Target, a DUF192 domain-containing protein from Bacillales: MPKLIRHQLQIKHANSFGKRLKGLLFYKEPITKEGLLIAPCNSVHMFFMRFPIDVVFLDQKNAVVKAIPNLKPWKMVAPVNGAYSALELPLGTIARNDIGEGDTIIL

Starting nanobody (VHH), numbered sequentially along the chain: QLQLVESGGGLVQAGGSMRLSCAASGSIFDYQMGWHRQAPGKQRELVAAIRGSEIYLDDSVKGRFTISRDNTKNTVYLQMNSLKVEDTAVYYCARDYSRSLSDIYWGQGTQVTVSS

A model of the two together, with the target as the first chain:
Amino acid sequence: MPKLIRHQLQIKHANSFGKRLKGLLFYKEPITKEGLLIAPCNSVHMFFMRFPIDVVFLDQKNAVVKAIPNLKPWKMVAPVNGAYSALELPLGTIARNDIGEGDTIIL
Amino acid sequence: QLQLVESGGGLVQAGGSMRLSCAASGSIFDYQMGWHRQAPGKQRELVAAIRGSEIYLDDSVKGRFTISRDNTKNTVYLQMNSLKVEDTAVYYCARDYSRSLSDIYWGQGTQVTVSS
Repeated sequence: MPKLIRHQLQIKHANSFGKRLKGLLFYKEPITKEGLLIAPCNSVHMFFMRFPIDVVFLDQKNAVVKAIPNLKPWKMVAPVNGAYSALELPLGTIARNDIGEGDTIIL
Repeated sequence: QLQLVESGGGLVQAGGSMRLSCAASGSIFDYQMGWHRQAPGKQRELVAAIRGSEIYLDDSVKGRFTISRDNTKNTVYLQMNSLKVEDTAVYYCARDYSRSLSDIYWGQGTQVTVSS
């Protein structure tokens, strides 16, 4: 059944070109307490990323359209139908919060 | 509007060499540039990328391919040596704006065919 997901992460919002490119690319160590919301965005790539992350694609109401655990550097995700934004999270966040399709993320 | 024009592809014998060029109609200085390839029936895959002085080469091409760029000519190069039949693909130049795939500018591609 759909759930409201309440997380303890500090979510940064990347709504401009510079923020979208800049985000996690400067991080040399895995993120643990923060995430990045990229909008508008229905696909992502991990080019030049230093560590794997979890990625959750959301519609405009922050409902989960697709959850991708353990997206590794140099990989990419083709456009996700119905997605408006991509939420980049610390590795393991999907499992720890039991995030599934149809759940709503509190942002 | 940005244009990326690939050149240098064609037919080459296995073990041979080929240099691909990607000429951009605008500046590439502050962007991630890359070469992707797509073999028949397969998904497009990243082969090589360059950002500033940082270079990526896929494991399948390390030691054989080199990526470089000339910012004054807005051109990116892929030097391919010791070519194998499995390198046969359409090679696409890419200029990367952001983390979103939909923001990548793609060239039209150049065919590389490696014969045995």

All structures and binding outcomes here are computed predictions, and none has been measured experimentally.

## Round 1: D96S

The CDR3 swap D96S is expected to reduce affinity relative to the starting design, the first incumbent. Binder D96 rests against target H45 and hydrogen-bonds to it. With serine, the complex cannot be modelled reliably, so loss of that close fit is only a possible explanation.

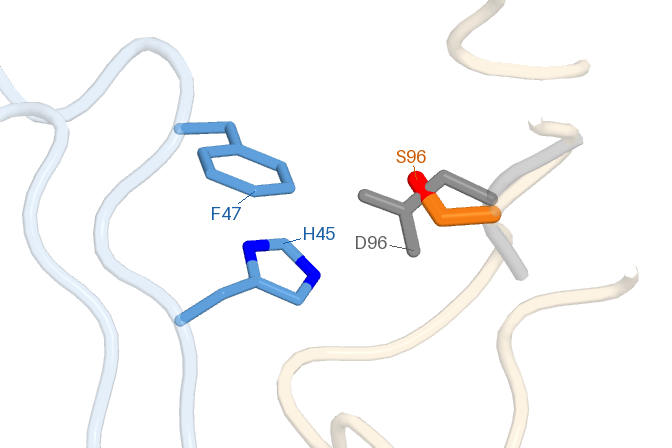
Binder swap D96S, with the old side chain in gray, the new one in orange, and target H45 and F47 in blue. Here and below, any dashes link polar atoms that lie close in one sampled model; the description keeps to bonds found in a majority of the models.

## Round 2: E54D and L101Q

Together, E54D in CDR2 and L101Q in CDR3 are predicted to be strongly deleterious. In the incumbent, E54 touches target F48 and forms a salt bridge with target R50, while binder L101 lies against target S43, H45 and M76. The variant has no dependable binding geometry. Shortening the acid or making position 101 polar could each be responsible.

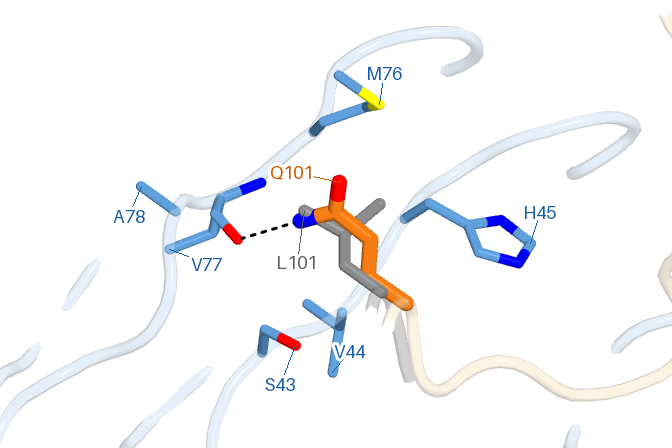
Binder swap L101Q beside target S43, V44, H45 and M76.

## Round 3: D96S and S100N

Pairing D96S with the CDR3 swap S100N is predicted to be neutral, and the incumbent stays. Binder S96 keeps the hydrogen bond to target H45 but not the packing. Where S100 only grazes the target, N100 bonds to the backbone of target P40 and contacts C41, although binder L101 loses its backbone hydrogen bond to target S43. Since D96S alone is unfavorable, asparagine appears to compensate.

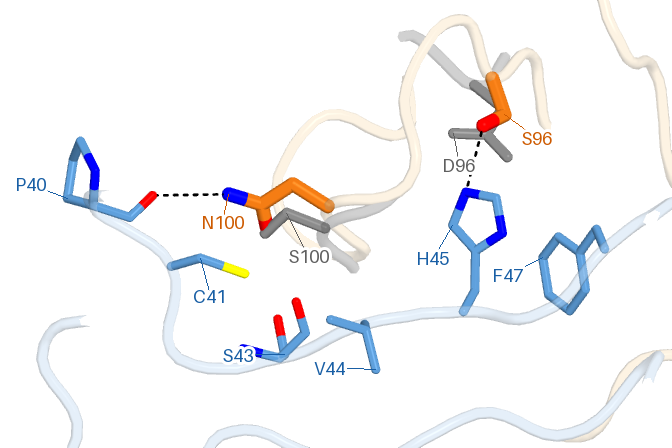
Binder swaps D96S and S100N with target P40, C41, S43 and H45.

## Round 4: Q32V

In CDR1, Q32V is expected to reduce affinity sharply. Binder Q32 leans on target F48, a loop residue that CDR2 also contacts. The shorter, branched valine may fail to reach the ring, but the variant's placement is too uncertain to confirm this.

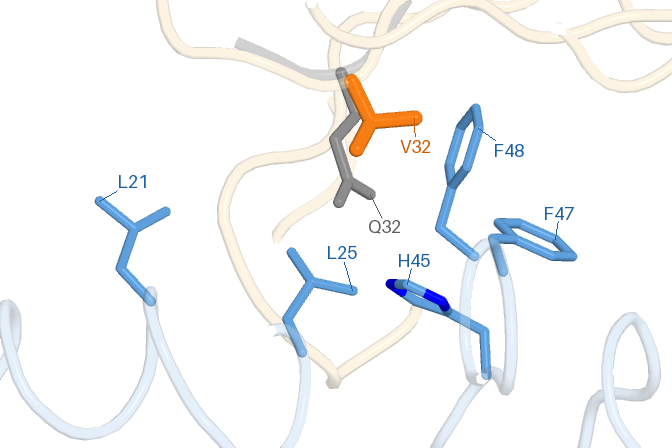
Binder swap Q32V near target H45, F47 and F48.

## Round 5: E54D and D103W

Combining E54D with D103W in CDR3 is predicted to be deleterious. Both original residues form salt bridges, binder E54 with target R50 and binder D103 with target R20. One acid is shortened and the other gives way to a bulky ring. No trustworthy model of the complex emerges, and the cost cannot be assigned to either swap.

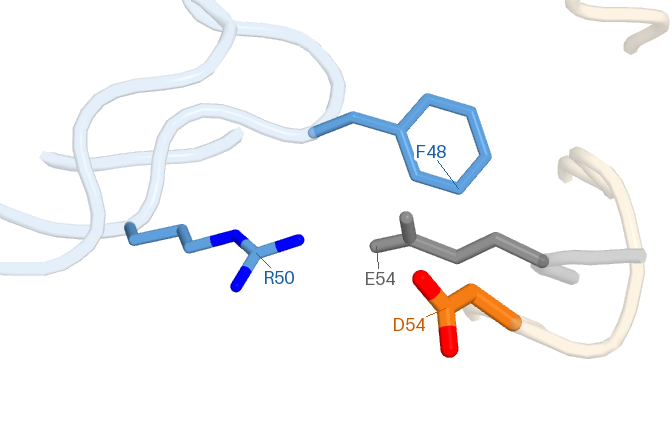
Binder swap E54D beside target F48 and R50.

## Round 6: D103L

D103L is expected to leave affinity about unchanged and is not kept. Leucine gives up the salt bridge to target R20 and only brushes target L21, while binder L101 gains contact with target F47. The salt bridge therefore seems dispensable, or the new packing offsets its loss.

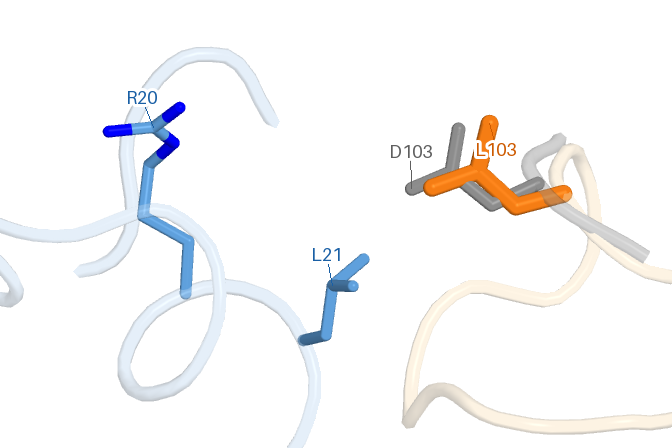
Binder swap D103L with target R20 and L21.

## Round 7: Y56L

The CDR2 swap Y56L is predicted to be deleterious. Binder Y56 sits against target W74, and leucine leaves the binding mode unresolved. A flat aromatic ring plausibly suits the broad tryptophan surface better than a smaller aliphatic group does.

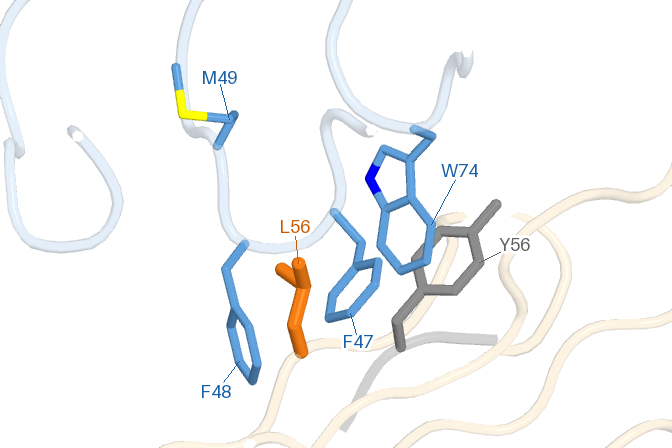
Binder swap Y56L near target F47, F48 and W74.

## Round 8: I50L

Also in CDR2, I50L is predicted to be neutral, so the starting design remains the incumbent. Both isoleucine and leucine make only marginal contact with target F48, consistent with a conservative change that leaves the interface much as it is.

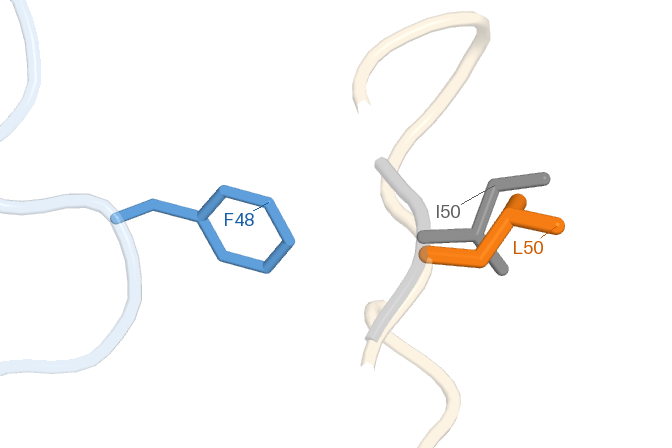
Binder swap I50L next to target F48.

## Round 9: E54M

Reduced affinity is expected from E54M. Methionine could in principle cover target F48 as glutamate does, but it cannot form the salt bridge with target R50. The charge probably matters, although the variant yields no reliable structure in which to check this.

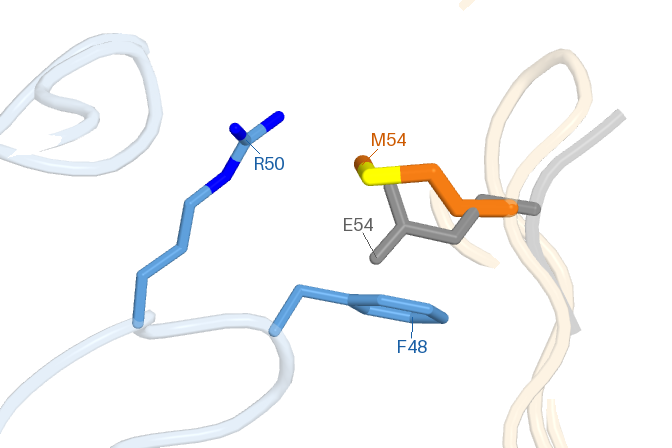
Binder swap E54M with target F48 and R50.

## Round 10: R99M

The CDR3 swap R99M is expected to enhance affinity greatly, and the variant becomes the incumbent. Arginine contacts target I38 and M49, bonds through its side chain to the H45 backbone, and forms a salt bridge with E88. Methionine keeps the separate main-chain hydrogen bond with target H45 and nestles among G23, L24, L25, M49 and E88.

Elsewhere, binder R51 gains a hydrogen bond to the backbone of target L25 and contact with F26, and binder Y97 pairs its backbone with that of target K22. Binder L101 loses a backbone hydrogen bond to target S43. A flexible, uncharged side chain appears to suit this largely nonpolar pocket and may let neighboring residues settle closer.

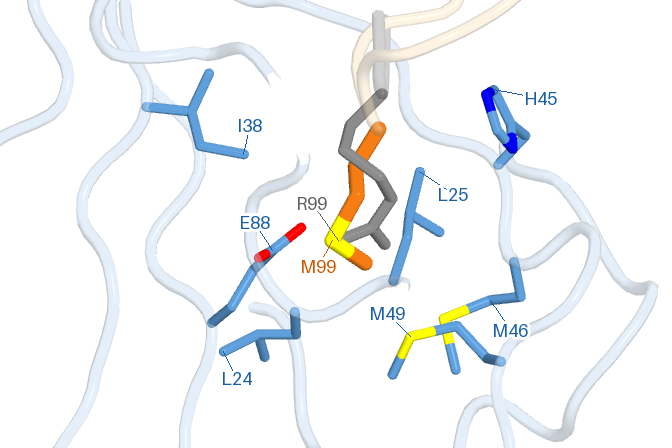
Binder swap R99M among target L24, L25, I38, H45, M49 and E88.

## Round 11: Y97L

Added to R99M, the CDR3 swap Y97L is predicted to be beneficial and is carried forward. Leucine retains tyrosine's backbone hydrogen bond with target K22 and its contacts with K22 and F26. It no longer rests on target L21, and binder M99 loses contact with target G23. These contacts do not explain the gain.

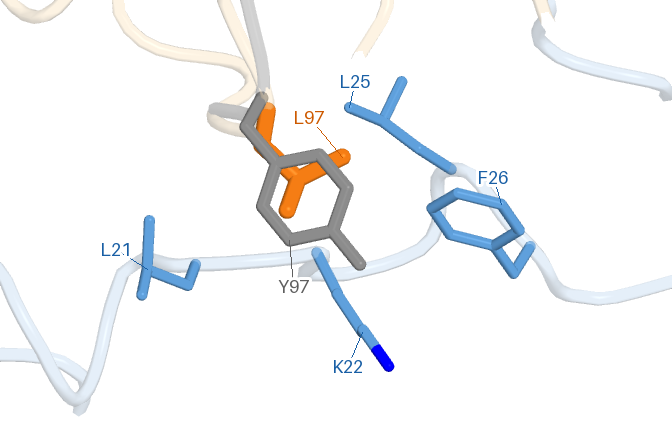
Binder swap Y97L beside target L21, K22, L25 and F26.

## Round 12: S100N and L101M

The pair S100N and L101M is predicted to be neutral and is not adopted. Unlike the loosely engaged serine, binder N100 again bonds to the backbone of target P40 and touches C41. Binder M101 reproduces leucine's contacts with target S43, V44, H45 and M76. The added hydrogen bond brings no evident net advantage in this combination.

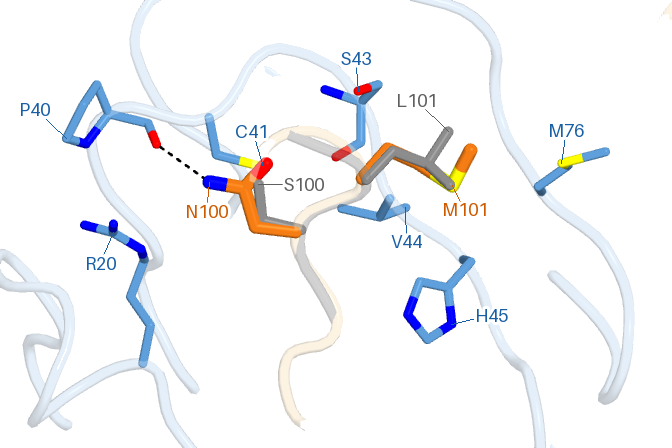
Binder swaps S100N and L101M with target P40, C41, S43, H45 and M76.

## Round 13: S98T and L101M

S98T and L101M, both in CDR3, are together expected to enhance affinity, and both enter the incumbent. Threonine preserves serine's backbone hydrogen bond to target H45 and adds packing against F17, R20 and L21, plausibly through its extra methyl group. Binder M101 keeps leucine's contacts and also reaches target F47, while binder L97 loses its packing against target K22. Round 12 hints that threonine matters more, but neither swap is tested alone.

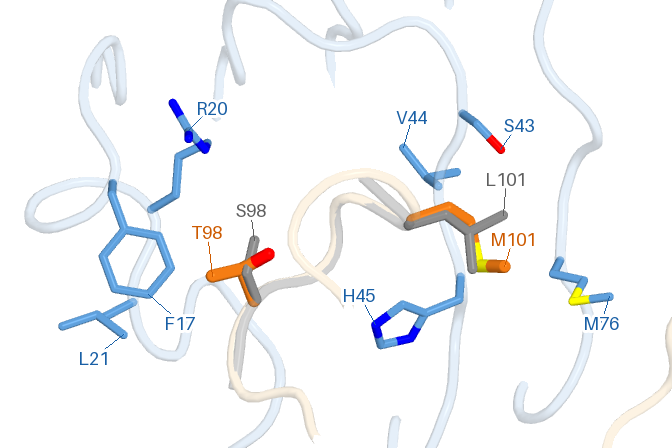
Binder swaps S98T and L101M with target F17, R20, L21, H45 and M76.

## Round 14: S100F

S100F is predicted to be strongly deleterious. Serine makes only glancing contact here, whereas phenylalanine presses against target R20, I38 and C41. However, binder L97 loses its backbone bond with target K22 and its contact with F26, and binder M101 leaves target F47. The large ring seems to fit only by displacing other parts of CDR3.

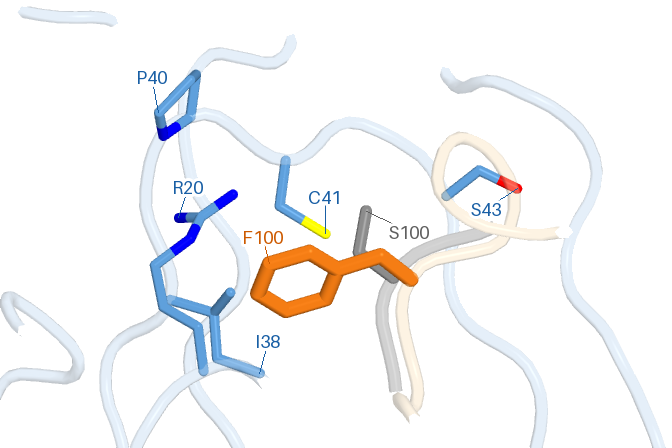
Binder swap S100F among target R20, I38, P40 and C41.

## Round 15: M99N

A large reduction in affinity is expected from M99N. Asparagine still touches target L25 and E88 and adds a hydrogen bond to the H45 backbone, but it lacks methionine's contacts with G23, L24 and M49. Binder D96 also loses its bond to target H45, and binder L97 loses its packing on target L21 and its bond with K22. A short, polar side chain probably underfills the pocket.

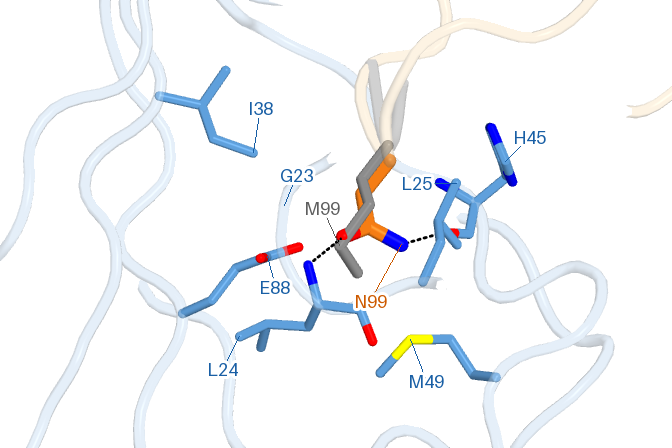
Binder swap M99N with target G23, L24, L25, H45, M49 and E88.

## Round 16: M99R

The reversion M99R is expected to reduce affinity greatly. Arginine recovers the salt bridge with target E88 but gives up contact with G23 and L24. Binder R51 loses its hold on target L25 and F26, and binder L46 separates from target W74, although binder D96 regains packing on target H45. As round 10 suggests, the charge pair appears to be worth less than the fit that methionine allows.

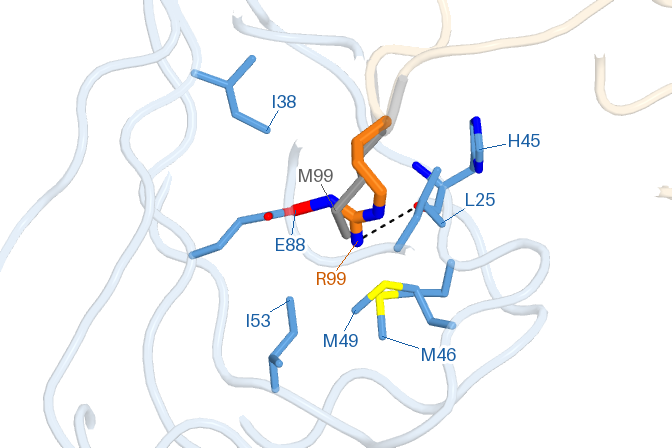
Binder swap M99R among target L25, I38, H45, M49 and E88.

## Round 17: M99Y

M99Y is predicted to be strongly deleterious, and the incumbent stands. The pocket lined by target G23, L24, L25, M49 and E88 accepts methionine, but tyrosine produces no credible bound arrangement. Its rigid ring may be too bulky for the space.

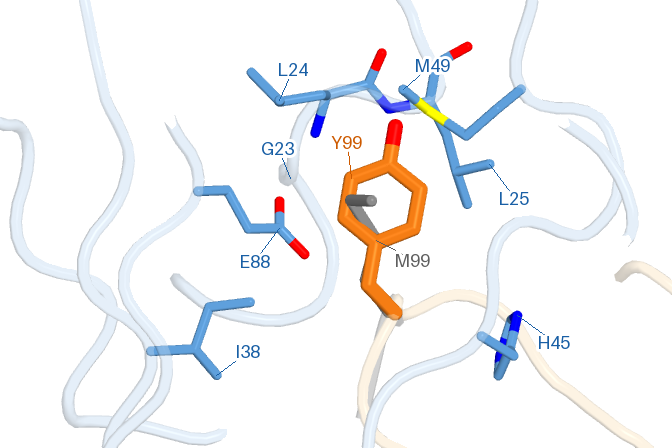
Binder swap M99Y near target G23, L24, L25, M49 and E88.

## The resulting design and the target's preferences

The best design is the incumbent from round 13, which carries Y97L, S98T, R99M and L101M. Its interface is modelled with confidence, and together these swaps are expected to enhance affinity greatly over the start.

Final sequence: QLQLVESGGGLVQAGGSMRLSCAASGSIFDYQMGWHRQAPGKQRELVAAIRGSEIYLDDSVKGRFTISRDNTKNTVYLQMNSLKVEDTAVYYCARDLTMSMSDIYWGQGTQVTVSS

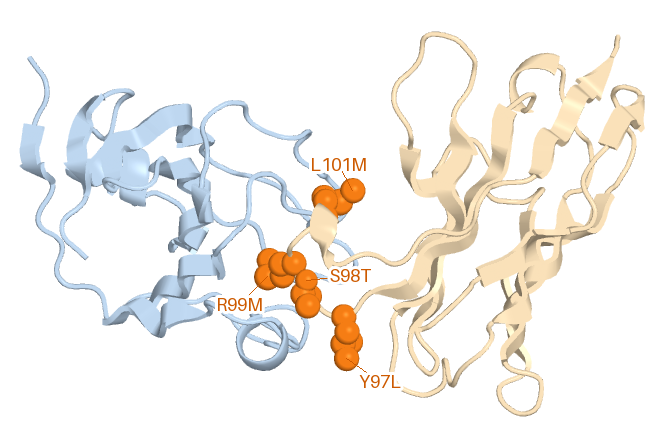
The whole final complex, with the target in pale blue, the binder in pale orange and the side chains that differ from the start as orange spheres.

The predictions favor a CDR3 that hydrogen-bonds through its backbone to target K22, S43 and H45 and covers the adjacent surface with medium-sized, uncharged side chains. The clearest preference is for methionine at binder position 99, where arginine, asparagine and tyrosine all fare far worse. Leucine is preferred to tyrosine at 97, and T98 and M101 are favored as a pair.

Outside CDR3, binder Q32, A49, R51 and E54 surround target F48, the binder's framework residues H36 and L46 cover target F47, and binder Y56 meets target W74. The predictions favor keeping glutamine at 32, glutamate at 54 and an aromatic ring at 56, along with binder D96 opposite target H45. Binder positions 50 and 103 tolerate leucine without gain. At position 100, serine serves and asparagine is tolerated in the pairs tried, but a bulky ring is best avoided, as is any new contact that costs the fit of the surrounding loop.